User: Here are a Nudix hydrolase domain-containing protein and a nanobody designed against it.

Target: MISKLTFGLKKSTAHYVLRPSCYAIIFHSSSSMIAVIQKGDRYFLPGGGMEGNETKEECLHRELLEELGLAIEIDQYIGNAARYFYAEKEDIYYLNDGFFYIANMVQKQTENCEDDHVLRWMSPLLAVELLIHDHQKWAVEQALLLRKQKGSPSI

Starting binder: QVQLQESGGGLVQAGGSLRLSCAASGTIYNILETGWYRQAPGKERELVASIDEDGLIEYADSVKGRFTISRDNAKNTVYLQMNSLKPEDTAVYYCAVLMLGRDPGEPGKSYWGQGTQVTVSS

This is the structural model for those sequences.
Amino acid sequence: MISKLTFGLKKSTAHYVLRPSCYAIIFHSSSSMIAVIQKGDRYFLPGGGMEGNETKEECLHRELLEELGLAIEIDQYIGNAARYFYAEKEDIYYLNDGFFYIANMVQKQTENCEDDHVLRWMSPLLAVELLIHDHQKWAVEQALLLRKQKGSPSI
Amino acid sequence: QVQLQESGGGLVQAGGSLRLSCAASGTIYNILETGWYRQAPGKERELVASIDEDGLIEYADSVKGRFTISRDNAKNTVYLQMNSLKPEDTAVYYCAVLMLGRDPGEPGKSYWGQGTQVTVSS
Repeated sequence: MISKLTFGLKKSTAHYVLRPSCYAIIFHSSSSMIAVIQKGDRYFLPGGGMEGNETKEECLHRELLEELGLAIEIDQYIGNAARYFYAEKEDIYYLNDGFFYIANMVQKQTENCEDDHVLRWMSPLLAVELLIHDHQKWAVEQALLLRKQKGSPSI
Repeated sequence: QVQLQESGGGLVQAGGSLRLSCAASGTIYNILETGWYRQAPGKERELVASIDEDGLIEYADSVKGRFTISRDNAKNTVYLQMNSLKPEDTAVYYCAVLMLGRDPGEPGKSYWGQGTQVTVSS
């Protein structure tokens, strides 16, 4: 079948655990800036691994509230891309199977976030430079292309 | 693979004008966006102006009406015309481009110039 878009280096001798995950590109209401999480010197899109029997939408709403205290409105599905990585603390090889969405911020619901997560608003170009994971960089690019898909002025 | 070279910075009095240029060279494939960014001492780098491949332009609120971005595709050059300069415009100005990944499994890349100093004296 058609192979999934996949980033990172696969170690041929490793057994990879599939980790379904959801991420959001959240555009600021009045600019092209997007929300990025800073953890120390590393940058990530908001999101994370799916838990229990939650849907992708439920996962995304939960992750955004947990990480940033944000309520969001999911606008559009971007696509699916995966990334191989090694979780050193767990000694587990993962295939992060990411599902990416465009979302809008509805409301900051709480200032209490995970204490090492800092919300940063930055241009997509700067985000592509700073994001540590290649499939997240890819998702930012796709989000920009989708926003440019405005039809002819038929009304 | 892409090299960006800014020019046109310098010292200017408040109310004056400068024109920055950014020449791109190397392997230019498919540019999604070109922009000017600036970074003042002790501050984070911020967008000043951008232009996408379709010619859609965005400006930071602080420069609207004073700055104009334009491009010359024949020269692979983007310009920033800066009028009515203020001391708070003092910063290092960077040109940057976002290029689409060439192959489906290849992420796009952002390329940055080395920066050009703009100093606006009161």

How does the binder sit?

Advisor: Mainly against two target helices. Its Tyr37, Leu98, Ser110 and Trp112 gather around target Leu125, while its Leu32 meets Leu145. CDR2 reaches the target's Ser32 and Lys148 loops, and CDR3 reaches Phe7. Numbering is sequential along each chain, not an antibody scheme. All structures and binding effects here are computed, not measured.

User: Binder Asp52 forms a salt bridge with target Lys148. Rank D52E against the starting design: which is predicted to bind more strongly?

Advisor: Neither; they look equivalent, so Asp stays. The longer Glu only grazes the target, suggesting that this salt bridge is dispensable.

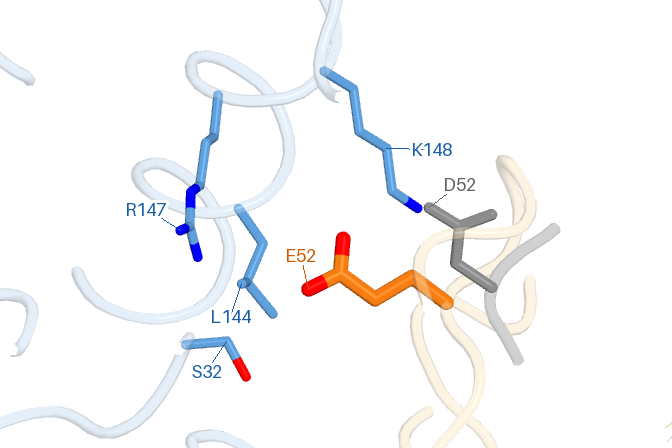
D52E near target Ser32, Leu144, Arg147 and Lys148, with the old side chain gray, the new one orange and target residues blue. Each close-up shows one of several predicted models, with close polar atoms joined by dashes; a bond that most other predictions lack is treated as absent in the text.

User: Gly101 brushes target Glu141; Ser110 packs against target Leu125 and hydrogen-bonds to Glu129. Would ordering G101A+S110N give me a better binder?

Advisor: No, a worse one is predicted, with no reliable pose. Either larger side chain might crowd the interface.

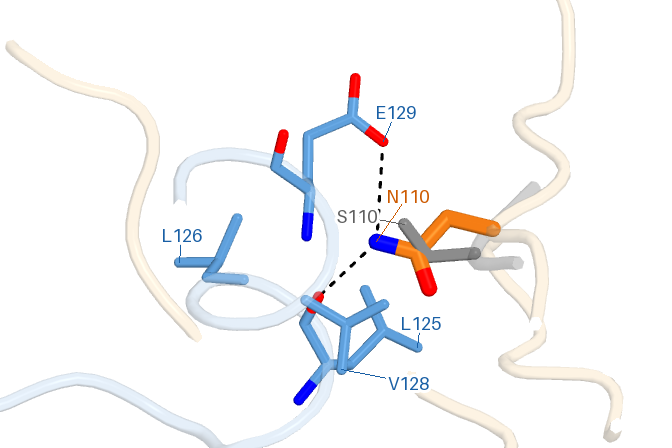
S110N near target Leu125, Val128 and Glu129.

User: Gly105 skims target Leu5 and Phe7. Does G105Q improve complementarity?

Advisor: Yes, predicted binding improves, making this the best design so far. Gln only brushes target Leu5, Thr6 and Phe7, while binder Glu53 gains packing against Lys148. These small changes don't clearly explain the gain.

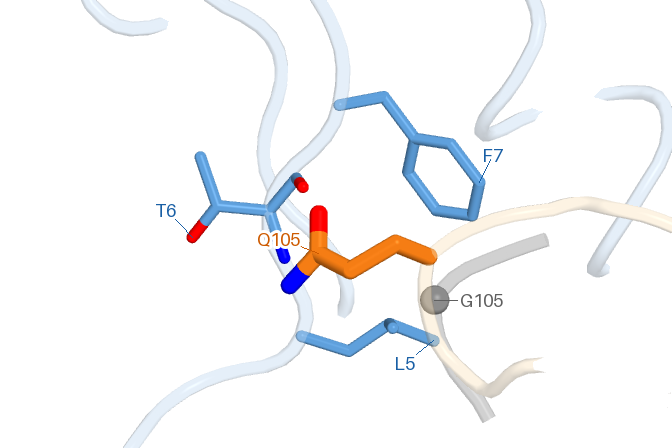
G105Q near target Leu5, Thr6 and Phe7.

User: Leu56 has no lasting target contact. Thinking about L56N. Worth it?

Advisor: Not for binding; no change is expected, so Leu stays. Asn finds no steady partner either, which probably explains the tie.

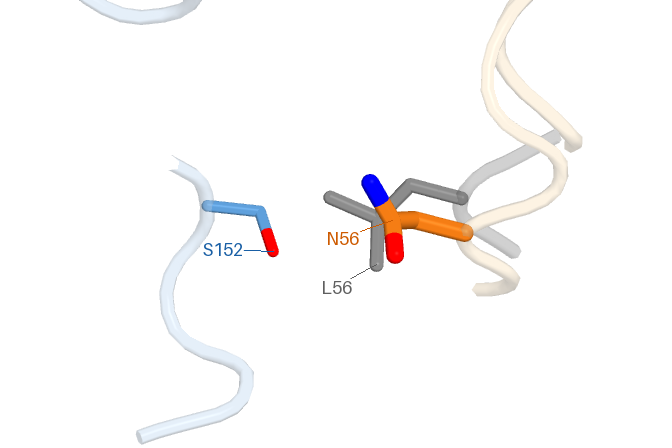
L56N with target Ser152.

User: Glu53 forms a salt bridge with target Lys148, which Asp54 grazes. Is E53I+D54N predicted to be an improvement?

Advisor: Yes, a large one, and both mutations carry forward. Both residues pack against Lys148, and Asn54 hydrogen-bonds to its backbone. Binder Leu32 and Glu33 also gain contacts with the helices. Neutral side chains may let CDR2 settle better, though neither mutation can be credited alone.

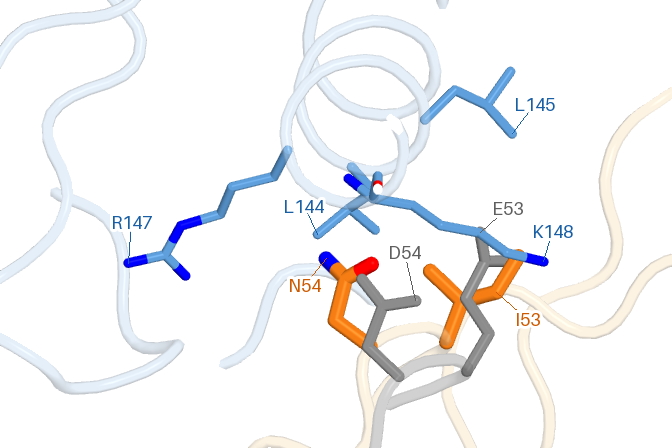
E53I+D54N near target Leu144, Leu145, Arg147 and Lys148.

User: Leu56 now rests on target Ser31 and Ser32, and Val97 brushes target Leu125. Does L56R+V97N strengthen binding?

Advisor: No, predicted binding gets much weaker, and no dependable pose emerges. Arg might repel target Arg147, or Asn might disturb the binder's core.

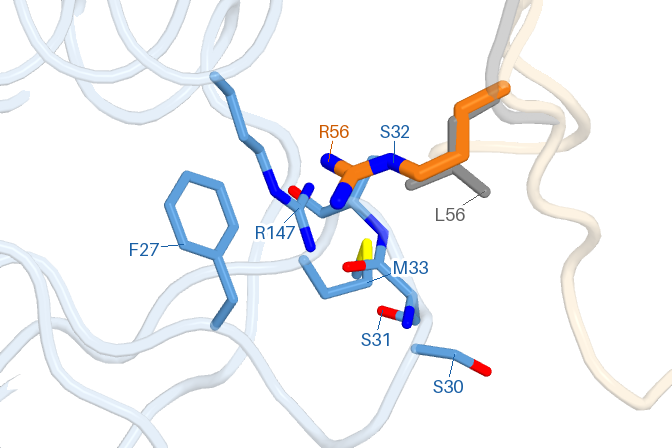
L56R overlaid near target Ser31, Ser32 and Arg147.

User: Leu32 packs against target Glu141, Leu144 and Leu145; Pro107 against target Phe7, Asp134 and Lys137. How does L32F+P107S rank against the best design so far?

Advisor: The existing design is predicted to bind far more strongly. Phe touches target Leu144 and Lys148 instead, Ser loses steady contact, and binder Gln105 and Trp112 lose hydrogen bonds. The ring may fit poorly, or CDR3 may need proline's rigidity.

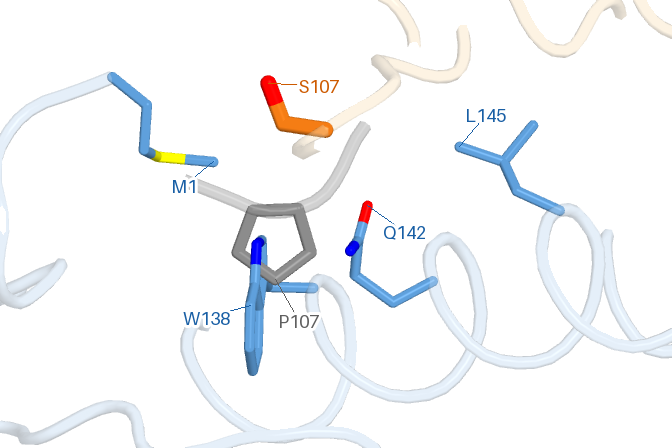
P107S with target Trp138, Gln142 and Leu145.

User: Glu58 hydrogen-bonds to target Ser31 and touches Met33; Val97 still grazes Leu125. Would E58D+V97I give me a better binder?

Advisor: No, an equivalent one is predicted, so neither is kept. Asp hydrogen-bonds to target Ser32 instead, and Ile remains peripheral, seemingly an even trade.

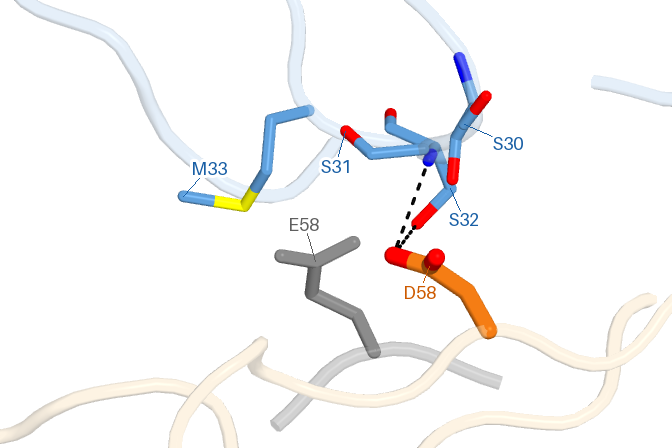
E58D near target Ser31, Ser32 and Met33.

User: Leu56 and Glu58 still lie along target Ser31, Ser32 and Met33. Does L56N+E58A improve the fit?

Advisor: Yes, modelled binding improves, giving a new best design so far. Asn56 makes a backbone hydrogen bond with target Ser32 and lies against Arg147 and Gln149. Ala58 touches Ser32, and binder Asp52 gains a salt bridge with Arg147. Trimming position 58 may let CDR2 nestle closer. L56N alone made no difference earlier, but in another background, so the credit stays with the pair.

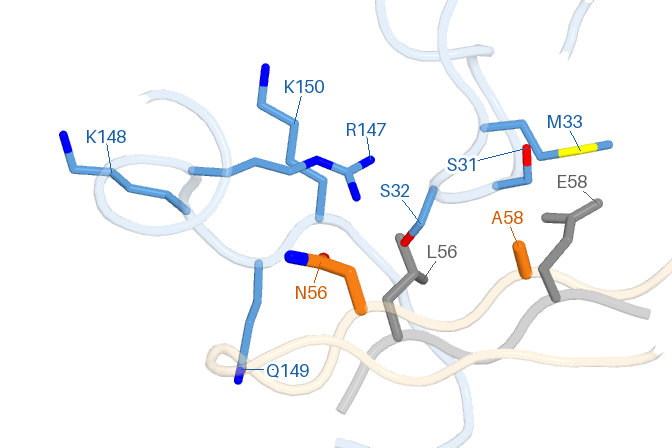
L56N+E58A near target Ser32, Arg147 and Gln149.

User: Ile53 grazes target Leu144 and Leu145; Gln105 touches target Leu5 and hydrogen-bonds to Thr6's backbone. Is I53P+Q105L worth it?

Advisor: Probably not; binding is predicted to fall. Pro meets target Lys148, and Leu packs against Leu5 and Phe7 without the hydrogen bond. Binder Asp52 loses its salt bridge, and Asn54 and Asn56 lose hydrogen bonds, perhaps because proline reshapes CDR2.

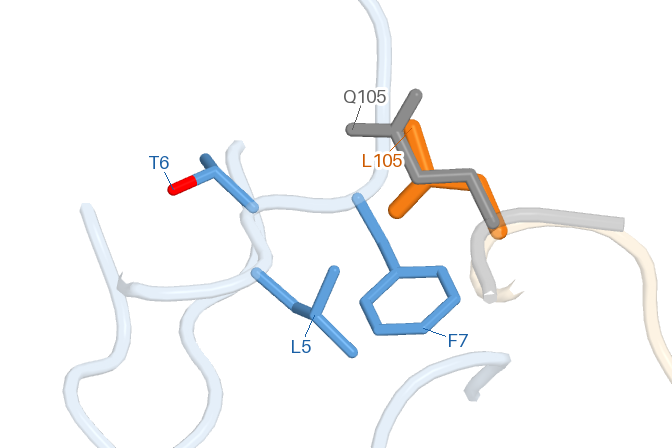
Q105L near target Leu5, Thr6 and Phe7.

User: Leu32 sits on target Glu141, Leu144 and Leu145; Asn54 hydrogen-bonds to the backbone of target Leu144 and Arg147. Is L32D+N54K predicted to be an improvement?

Advisor: No, a big step backward, without a credible pose. Asp would bring negative charge to a greasy patch beside Glu141, and Lys positive charge near Arg147 and Lys148. Either could be responsible.

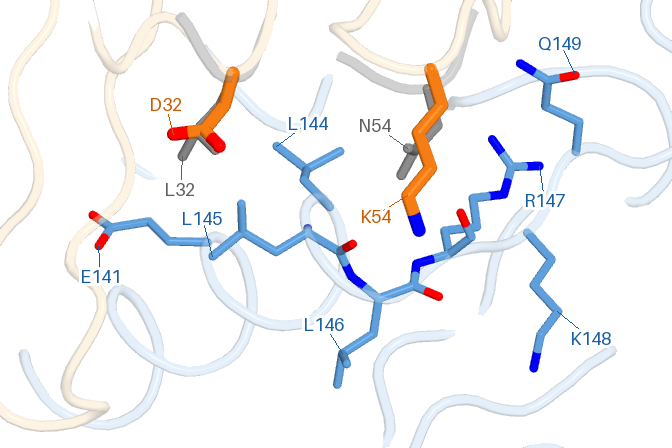
L32D+N54K overlaid near target Glu141, Leu145, Arg147 and Lys148.

User: Ala58 touches target Ser32, and Leu98 packs against target Leu125 and Val128. Does A58R+L98K strengthen binding?

Advisor: No, it is expected to weaken sharply, and the pose is uncertain. Lys would put a charge against hydrophobic residues, and Arg may be too bulky.

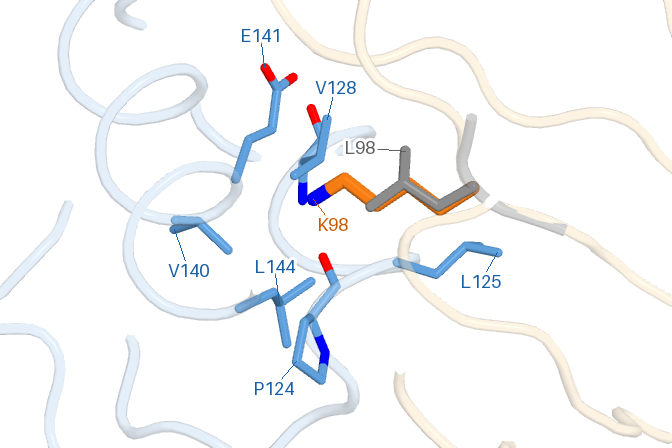
L98K overlaid near target Pro124, Leu125 and Val128.

User: Ser110 touches target Leu125 and hydrogen-bonds to Glu129. Which ranks higher, S110H or the best design so far?

Advisor: The existing design, by a wide predicted margin. His keeps both partners and adds target Val128, but binder Asp52 loses its salt bridge. The local contacts don't explain the drop; perhaps the ring nudges the whole binder out of place.

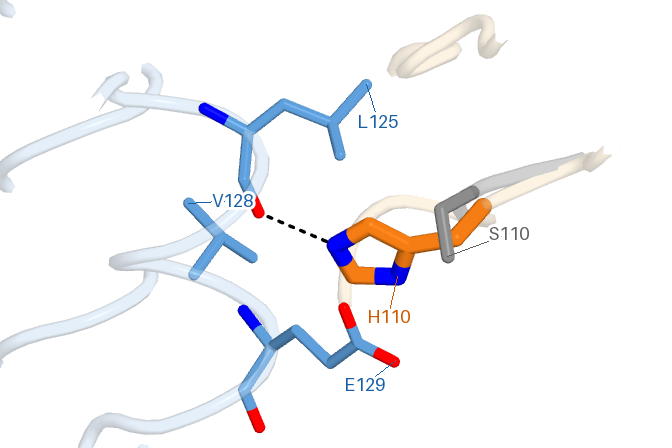
S110H near target Leu125, Val128 and Glu129.

User: Gln105 and Ser110 hydrogen-bond to target Thr6 and Glu129, respectively. Would Q105L+S110M give me a better binder?

Advisor: No, a much worse one is predicted, with no trustworthy pose. Neither side chain can make those bonds, and Met, like Asn and His before it, may be too large for position 110.

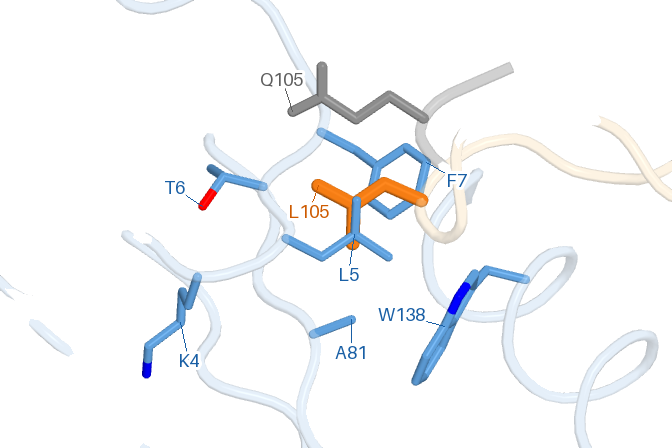
Q105L overlaid near target Leu5, Thr6 and Phe7.

User: Asn54 bonds to the backbone of target Leu144 and Arg147; Asn56 contacts target Ser32, Arg147 and Gln149. Does N54D+N56R improve complementarity?

Advisor: No, predicted binding worsens. Asp54 shifts to target Lys148, Arg56 sits against Arg147, and binder Asp52 loses its salt bridge. Repulsion between the arginines plausibly contributes.

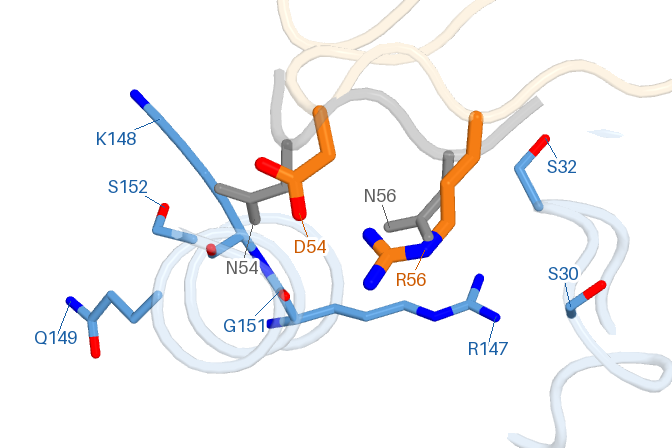
N54D+N56R near target Ser32, Arg147 and Lys148.

User: Back to Leu32, on target Glu141, Leu144 and Leu145. Is L32Y worth it?

Advisor: Probably not; binding is predicted to fall steeply. Tyr meets target Pro124 and Leu144, the pose shifts, and CDR2 loses its salt bridge and hydrogen bonds to Leu144 and Ser32. Together with the Phe candidate, this suggests that aromatic rings fit badly here.

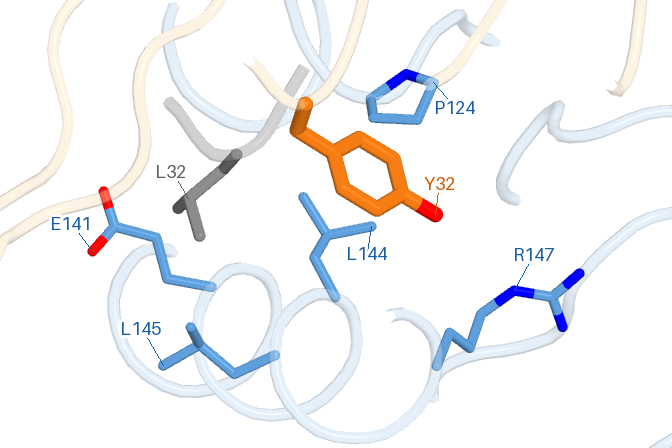
L32Y near target Pro124, Glu141, Leu144 and Leu145.

User: Asn56 and Ala58 both contact target Ser32, and Asn56 also meets Arg147 and Gln149. Is N56D+A58H predicted to be an improvement?

Advisor: No, a step backward. Asp56 forms a salt bridge with target Arg147, but binder Asp52 loses its own, and His58 moves to target Met33. One bridge seems merely to replace another, while the fit against Ser32 suffers.

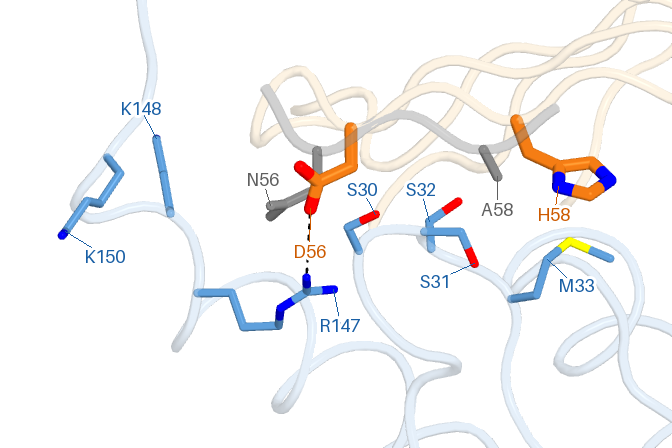
N56D+A58H near target Ser32, Met33 and Arg147.

User: Which design comes out best overall?

Advisor: The one carrying E53I+D54N+L56N+E58A+G105Q. It has a confidently modelled interface and is predicted to bind far better than the starting design.

Final binder: QVQLQESGGGLVQAGGSLRLSCAASGTIYNILETGWYRQAPGKERELVASIDINGNIAYADSVKGRFTISRDNAKNTVYLQMNSLKPEDTAVYYCAVLMLGRDPQEPGKSYWGQGTQVTVSS

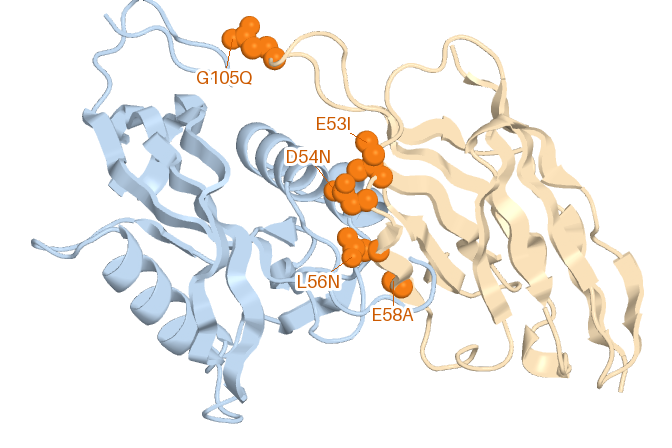
The final complex, with the target pale blue, the binder pale orange and the mutated side chains as orange spheres.

User: So what does this target want from a binder?

Advisor: The predictions favor hydrophobic packing on its helices: binder Leu32 against target Leu144 and Leu145, and binder Leu98 and Trp112 around target Leu125. Beside these, they favor a small Ser110 bonding to target Glu129, with Gln105 and Pro107 retained in CDR3.

In CDR2, they favor a mostly neutral surface: Ile53, Asn54 and Asn56 along the target's Leu144 to Gln149 stretch, a compact Ala58 against target Ser32, and Asp52 paired with target Arg147.

They argue most directly against Tyr at binder position 32 and His at 110. Less certainly, since the mutations came in pairs, they disfavor charge at 32 or 98, proline at 53, positive residues at 54 or 56, and His or Arg at 58. Throughout, a new local contact appears to count for little if it disturbs the rest of the interface.